Mutations in a minibinder designed against a dienelactone hydrolase domain

The target was a dienelactone hydrolase domain-containing protein from a Clostridia bacterium.

Target sequence: MFCPDIIQRERFLYSEKTEAYQHFIKNNGFEYYKEIEDLIAKLKLIYDKVFIVGFSVGATIAWRCCEHPKCDGIVCCYGSRILDYIELQPSCPVLLLFAEQDSFDVEKVSEHLAGKTNIDLHILHASHGFMDHYSDCFNKEQSQISKTCIRQFIKWHS

Starting binder sequence: MSSSFAWGVMIVARRDDDDPEEVLEALELYEELRASSSSPAAASGSLDVIAYDLRGRRPLFRRRR

Computed backbone of the complex, before any changes:
């Protein structure tokens, strides 16, 4: 059951999805983490703990917040460009949930992450977007395992 | 419904007296809100950012970029 490129094509016409992603990249979409960090700081004025859960490009945005002193924990679900920011050293707990079938070499990314502190990393038997109920690659079992990991992670670091 | 674009960030905010087990309900609400955001903006690759009070049955806010 291999869906990574097929899922993306089914959500858009293939050319439209490629164009949307290229537009996101061209407009420095991953810099949006700065806005997320501002939200973290504001929420920490009111709340005791703030966790970030990111999906796809949102996972890479979440990863880029991992050095922020106000962030209490981060979950990254099938983030595709984490290797581009491999130099970051998490100062909060990070849960990484990768799909074994994705548009990048997941094993290579996991090897680069293995030496970092604060990392809990899992590779699910699924394809990119497996937690998205409306995706053609939705995997109910692996999604439930991942949600259980997220619940335990947030509970443990709360 | 098979074609919702799934770029998202969920922010979970909690107080010390909240039950962290409620995160599963927050994840389900997030999934529902993403489904409703399969509007043209979401389909064009926009990032949905949704923040939750952990006990909340509704988002604190929703922002789309």
């Amino acid at each position: 059951m291999f869906c990574p490129d097929i899922i993306q094509r089914e959500r858009f016409l293939y050319s439209e999805k490629t164009e949307a992603y290229q537009h996101f990249i061209k407009n420095n979409g991953f810099e949006y983490y700065k806005e997320i960090e501002d939200l973290i700081a504001k929420l920490k004025l009111i709340y005791d703990k703030v966790f970030i859960v990111g999906f796809s490009v949102g996972a890479t945005i979440a990863w880029r917040c991992c050095e922020h002193p106000k962030c209490d924990g981060i979950v990254c679900c099938y983030g595709s460009r984490i290797l581009d920011y491999i130099e970051l050293q998490p100062s909060c707990p990070v849960l990484l949930l990768f799909a074994e079938q994705d548009s990048f070499d997941v094993e290579k990314v996991s090897e680069h992450l293995a030496g970092k502190t604060n990392i809990d990393l899992h590779i699910l038997h699924a394809s990119h977007g497996f937690m998205d109920h409306y995706s053609d690659c939705f995997n109910k079992e692996q999604s439930q395992i991942s949600k259980t990991c997220i619940r335990q992670f947030i509970k443990w670091h709360s | 419904m098979s074609s919702s674009f799934a770029w998202g960030v969920m922010i979970v905010a909690r107080r010390d007296d909240d039950d962290p087990e409620e995160v599963l309900e927050a994840l389900e609400l997030y999934e529902e809100l993403r489904a409703s955001s399969s509007s043209p903006a979401a389909a064009s690759g926009s990032l949905d950012v949704i923040a939750y009070d952990l006990r909340g049955r509704r988002p604190l806010f929703r922002r789309r970029r």

All structures and changes in binding described here were predicted computationally, and none was measured in the laboratory.

The first mutant was A6S/R14L. In the starting binder, which served as the initial reference, loop residue A6 lay against target D132, while R14, on the first strand, formed backbone hydrogen bonds with target D48 and K49 and touched K49 and S158. In terms of predicted binding, the pair was an improvement, and it became the reference. S6 added hydrogen bonds to target D132, and L14 kept the strand pairing while packing against target K49 and F51. Either the new bonds or the removal of a positive charge beside a lysine could have helped.

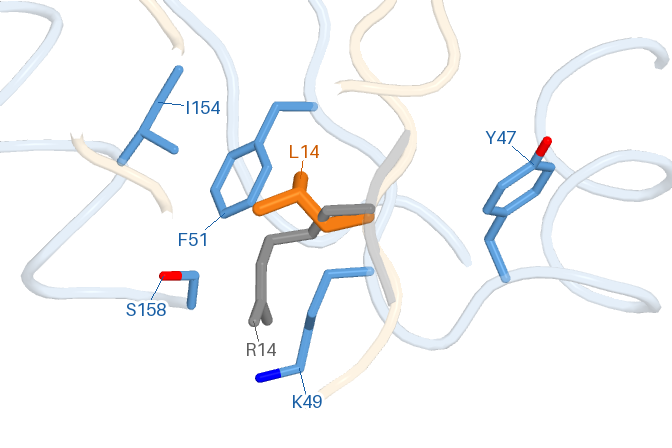
R14L near target K49, F51 and S158, with the old side chain in gray, the new one in orange and target residues in blue. Dashes in these pictures mark polar contacts in a single prediction; the description keeps to bonds found in a majority of the models.

P20L/L24F altered the binder's helix, where P20 touched target I154 and K155, and L24 touched K147 and R151. Carrying these mutations, the binder was predicted to bind worse than the reference. F24 reached target T148, but L20 lost I154, the binder shifted, and its E21 lost a salt bridge to target K155. The larger side chains may have fitted poorly between the two helices.

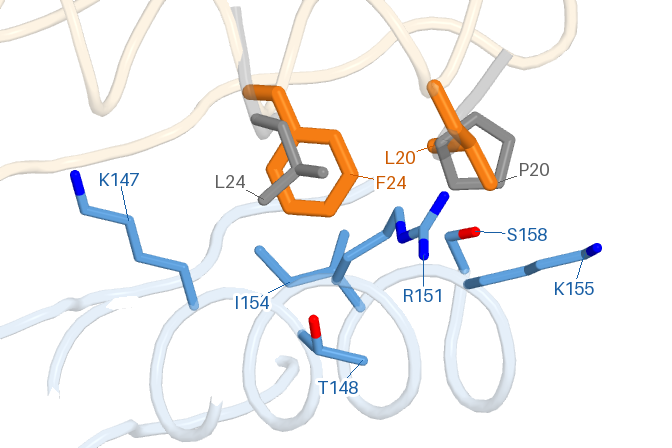
P20L and L24F beside target K147, T148, R151, I154 and K155.

P20F/S44I replaced the same proline together with S44, a loop residue that only grazed target A20. This variant lost predicted affinity. F20 kept the proline's partners and added target S158, and I44 settled against A20, but binder E21 again lost its salt bridge to K155. The added hydrophobic contact apparently did not make up for the disturbance.

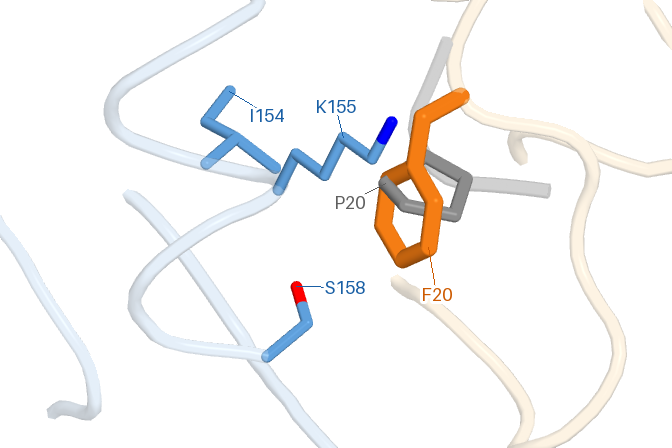
P20F with target I154, K155 and S158.

G8S/P20E combined another replacement of the proline with a mutation at G8, whose backbone was hydrogen bonded to target F55. For modelled binding, this was a large step backward. S8 kept that bond, and E20 formed a salt bridge with target K155, but contact with I154 was lost, as was the bridge from binder E21 to target R151. The new glutamate may have disturbed its neighbor, or position 8 may have had little room for a side chain.

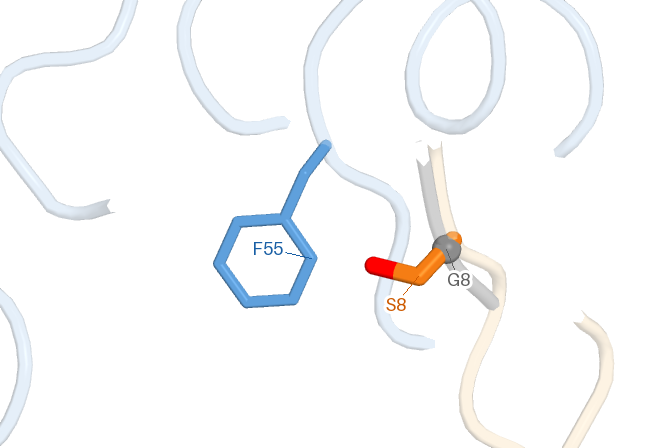
G8S next to target F55.

W7F changed a first-strand residue that rested on target A20, Y21, F24 and V57. With phenylalanine there, the binder was predicted to bind better, and the mutation was carried forward. F7 retained all of these partners and added target S56, while binder F5 gained a backbone hydrogen bond with target F12. The smaller ring probably sat more comfortably in this largely hydrophobic site, letting the preceding loop approach the target.

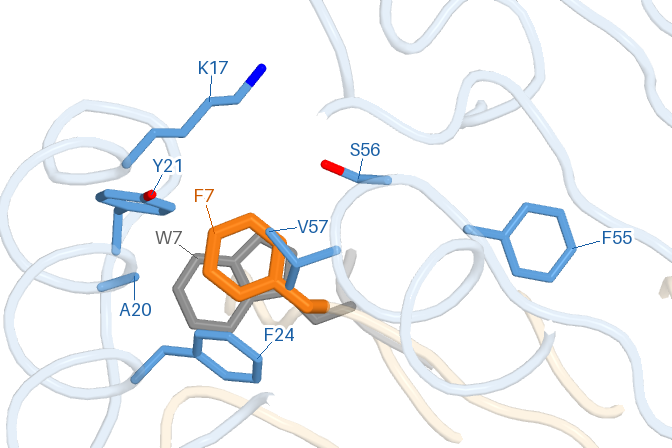
W7F among target A20, Y21, F24, S56 and V57.

A13V enlarged a residue on the same strand that touched target Y47. The variant kept roughly the predicted affinity of the reference and was not adopted. Valine also reached target L43 and V50, so there seemed to be room for it, although filling that room brought no clear benefit.

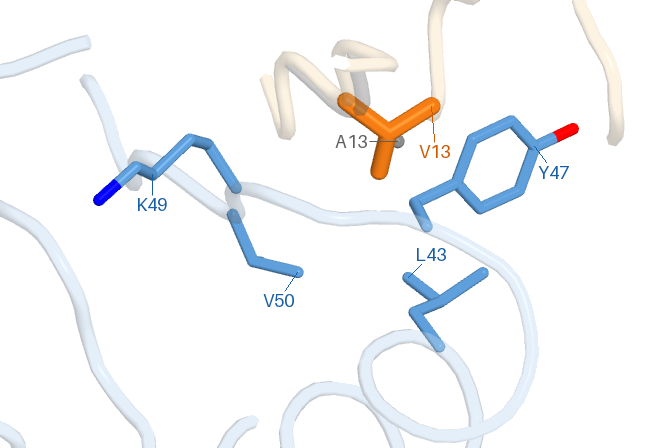
A13V with target L43, Y47 and V50.

F7W/S46I restored the tryptophan in the site around target F24 and replaced S46, on the second strand. This serine touched target F12, A20, H23 and F24, and made hydrogen bonds to H23 and the backbone of A20 and F24. In predicted binding, the pair was a setback. I46 made no lasting contact, W7 lacked the contact with target S56, and the binder shifted. Tryptophan had already proved less favorable on its own, and losing the serine hydroxyl may have added to the cost.

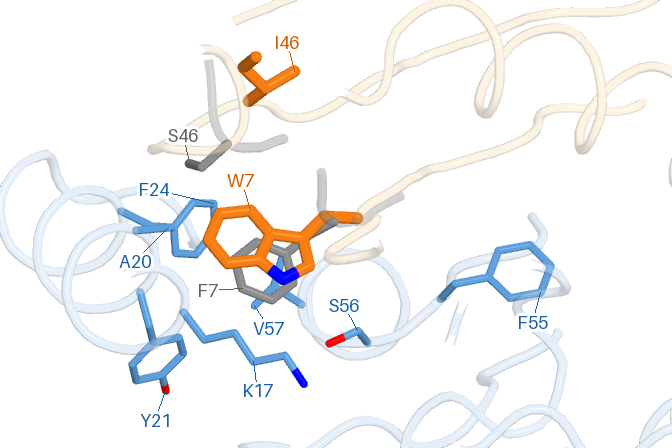
F7W among target A20, Y21, F24, S56 and V57.

F5M/S44P changed two binder loops. F5 paired with the backbone of target F12 and packed against Y14, K17 and A20, while S44 now touched target E10 and bonded to the backbone of R9. The mutant was expected to bind less well than the reference. M5 merely brushed target T18 and A20, and P44 exchanged the serine's contacts for one with A20. Both loops had lost a hydrogen bond, and either loss could have been responsible.

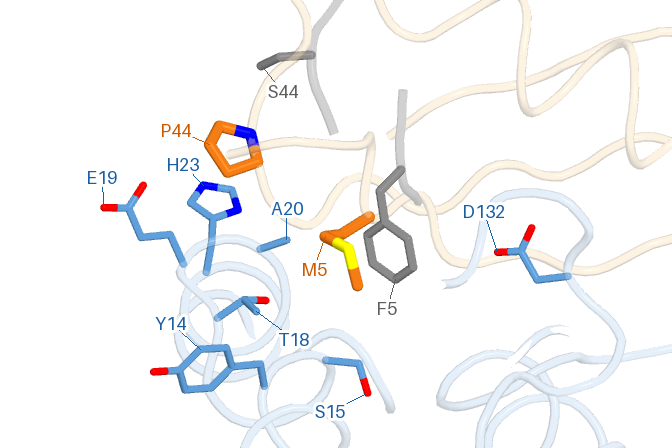
F5M and S44P near target Y14, T18 and A20.

F5L/L24A replaced the same phenylalanine and shortened the helix residue lying against target K147 and R151. The variant suffered a large loss of predicted affinity. L5 had no persistent partner, and A24 scarcely reached R151. Packing was thus stripped from two separate regions, which probably accounted for the size of the loss.

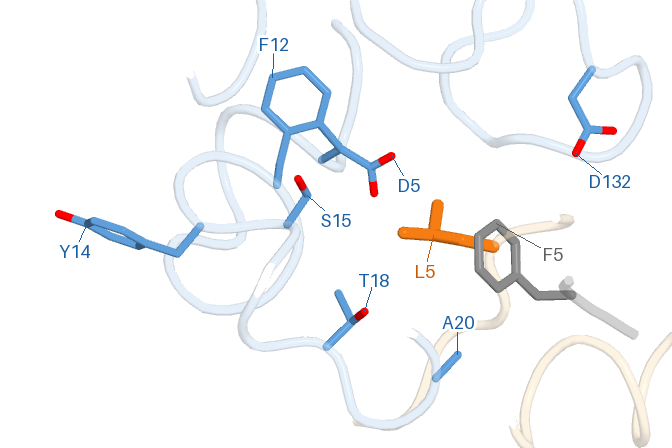
F5L near target F12, Y14 and A20.

F5W alone placed a larger ring where phenylalanine met target Y14, K17 and A20. Computed binding was a step down from the reference. W5 kept the backbone bond to target F12 and packed against F12, Y14 and K17, but no longer touched A20. Together with the methionine and leucine mutants, this suggested that the site suited the particular shape of phenylalanine.

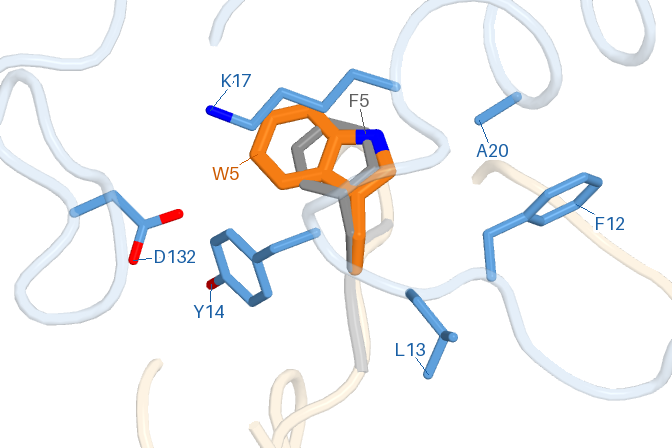
F5W with target F12, Y14, K17 and A20.

In V12I/R64V, the valine was paired through its backbone with target F51, and the arginine, on the third strand, made only glancing contact with target R11. Carrying both mutations, the binder was predicted to bind better, and it became the reference. I12 kept the pairing and V64 had no steady partner, so the contacts offered little explanation. Both new residues favor strands and may have stabilized the binder. Relief of charge repulsion was less certain, since binder R62 now lay near target R11.

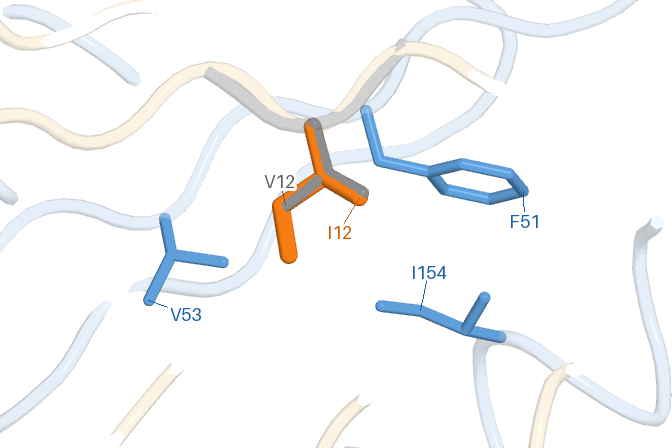
V12I beside target F51, V53 and I154.

L14A/A41T shortened the leucine that packed against target K49 and F51 and changed a loop residue with no stable target contact. This variant gained predicted affinity and replaced the reference. A14 gave up the side-chain packing but kept the backbone bonds to target D48 and K49, and T41 remained free of the target. Elsewhere, binder V9, I11 and R63 gained contacts with target I61, I52 and L39, respectively, although I11 left I36 and binder E21 lost its bridge to K155. The strands may have settled more favorably, but neither mutation could be credited alone.

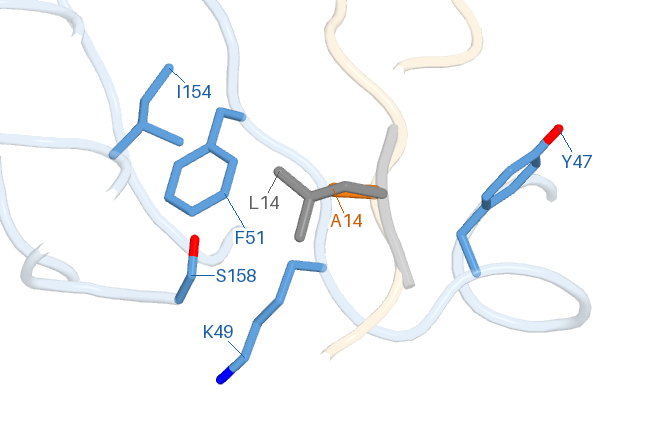
L14A near target K49 and F51.

V9D/R63D introduced aspartate on the first strand, where V9 touched target G58 and I61, and on the third, where R63 lay against target L39. In terms of predicted binding, it fell far below the reference. The binder could no longer be placed reliably on the target, so no new contacts could be assigned. Burying a charge in a nonpolar site is costly, and aspartate forms strands poorly, which made V9D a plausible cause, though R63D may also have contributed.

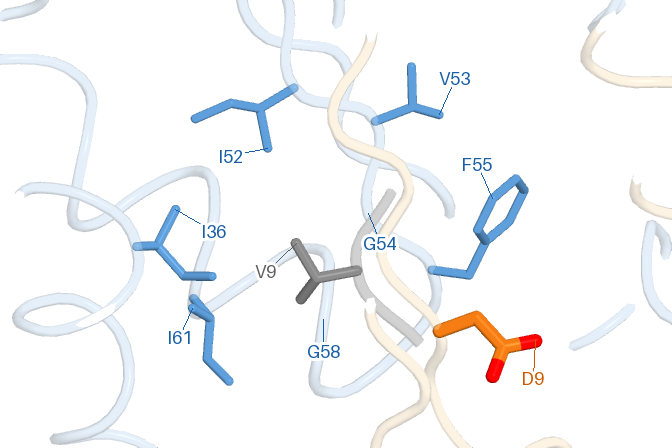
V9D among target I52, F55, G58 and I61.

E21D shortened the helix residue that formed a salt bridge with target R151. With this mutation, the binder was predicted to bind like the reference, which was retained. D21 preserved both the packing and the bridge, suggesting that either length of acidic side chain could serve.

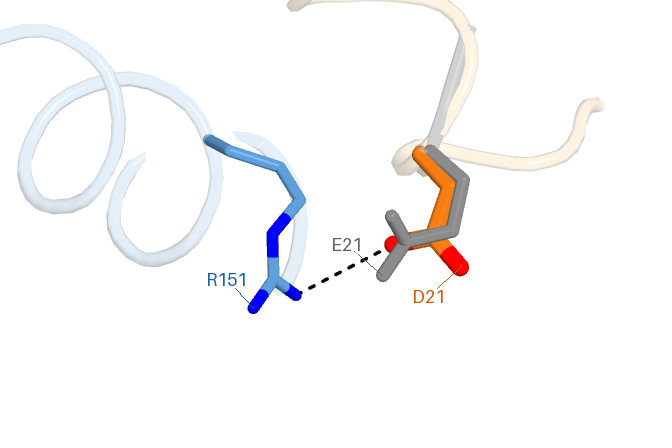
E21D opposite target R151.

S2R/L60I changed a residue near the N-terminus that grazed target L13 and a third-strand leucine that rested on target Y47. The variant kept about the same modelled affinity and was set aside. R2 made no consistent contact, while I60 still met Y47, which seemed to accept either hydrophobic isomer.

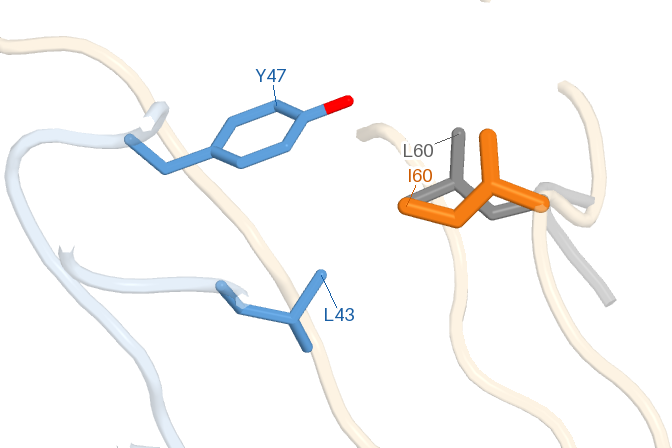
L60I with target L43 and Y47.

S2R/M10L paired the same mutation beside target L13 with one at M10, whose backbone bonded to target V53. For predicted binding, this was neither a gain nor a loss, and the reference stood. R2 again found no stable partner, and L10 kept the backbone bond, which probably mattered more than the choice between two similar side chains.

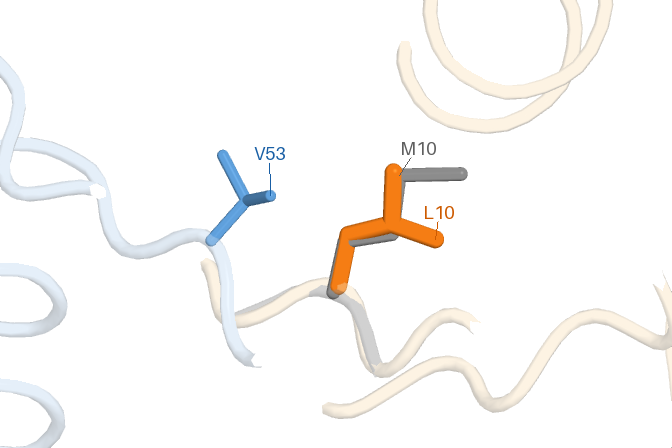
M10L next to target V53.

L27E placed a charge on the helix where leucine packed against target K147 and I150. Carrying it, the binder was predicted to bind far worse. E27 formed a salt bridge with target R151 but lost I150, while binder E21 lost its own bridge to R151 and binder L24 lost contact with target K147. Despite the basic residues nearby, the site appeared to need a hydrophobic side chain, and the new bridge only replaced an existing one.

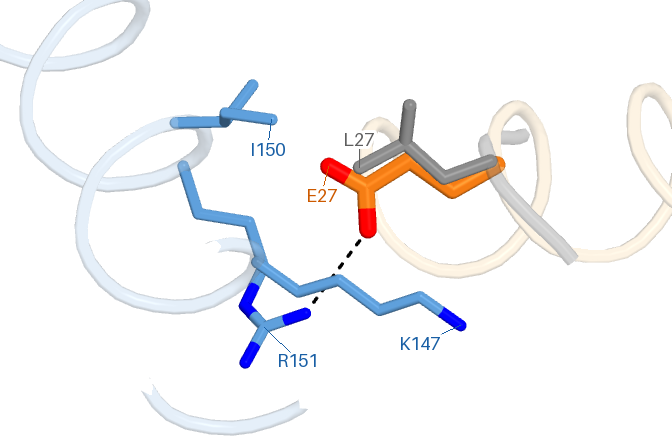
L27E with target K147, I150 and R151.

S2R was also made alone, replacing the serine at the edge of target L13. The variant's predicted affinity was essentially unchanged, and it was not kept. The arginine made equally marginal contact, consistent with a position that contributed little.

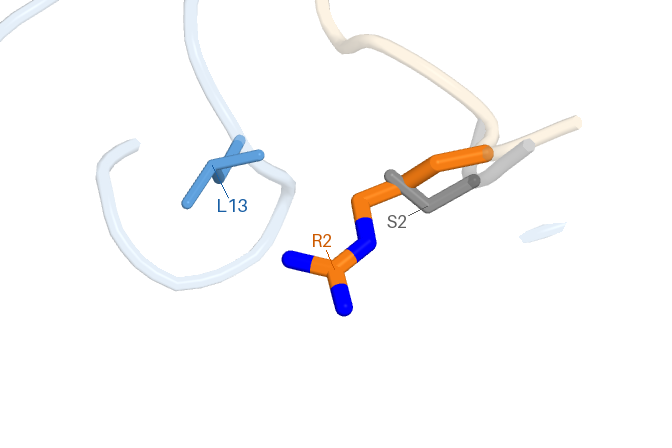
S2R near target L13.

The best design overall was the reference established by L14A/A41T. It differed from the start by A6S/W7F/V12I/R14A/A41T/R64V, had a confidently modelled interface, and was predicted to bind far better than the starting binder.

Final binder sequence: MSSSFSFGVMIIAARDDDDPEEVLEALELYEELRASSSSPTAASGSLDVIAYDLRGRRPLFRRVR

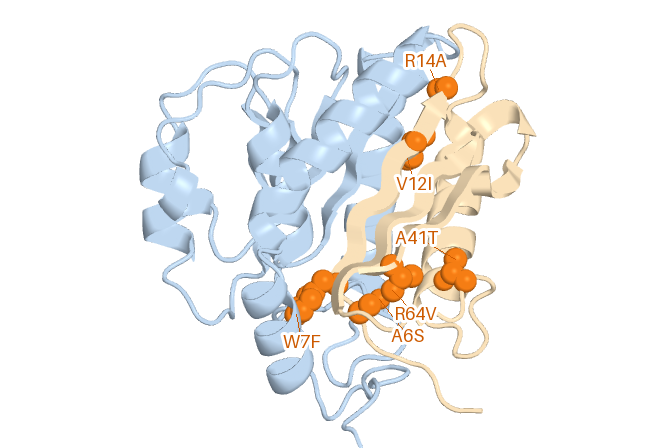
The final complex, with the target in pale blue, the binder in pale orange and side chains that differ from the start as orange spheres.

Taken together, the predictions favored a binder whose first strand paired with the target through backbone hydrogen bonds, from positions 8, 10, 12 and 14 to target F55, V53, F51, K49 and D48. Position 14 needed no large side chain, and similar hydrophobic residues were accepted at 10 and 12. Phenylalanine was preferred to tryptophan both at 7, against target A20, Y21, F24 and V57, and at 5, against Y14, K17 and A20. Nonpolar V9 and I11 covered target I61, L39 and I52, while the contacts with target Y47 tolerated conservative changes at 13 and 60. On the helix, the models favored leucine at 27 against target I150, supported by L24 and by an acidic residue at 21 facing target R151.

The clearest thing to avoid was a charge in place of hydrophobic packing, shown directly at position 27 and suggested at 9. G8, P20, L24, S44 and S46 also appeared best left alone, although each was changed only alongside another residue. Extra contacts or a new salt bridge did not by themselves improve predicted binding, and the models favored side chains that fitted their sites without displacing the interactions around them.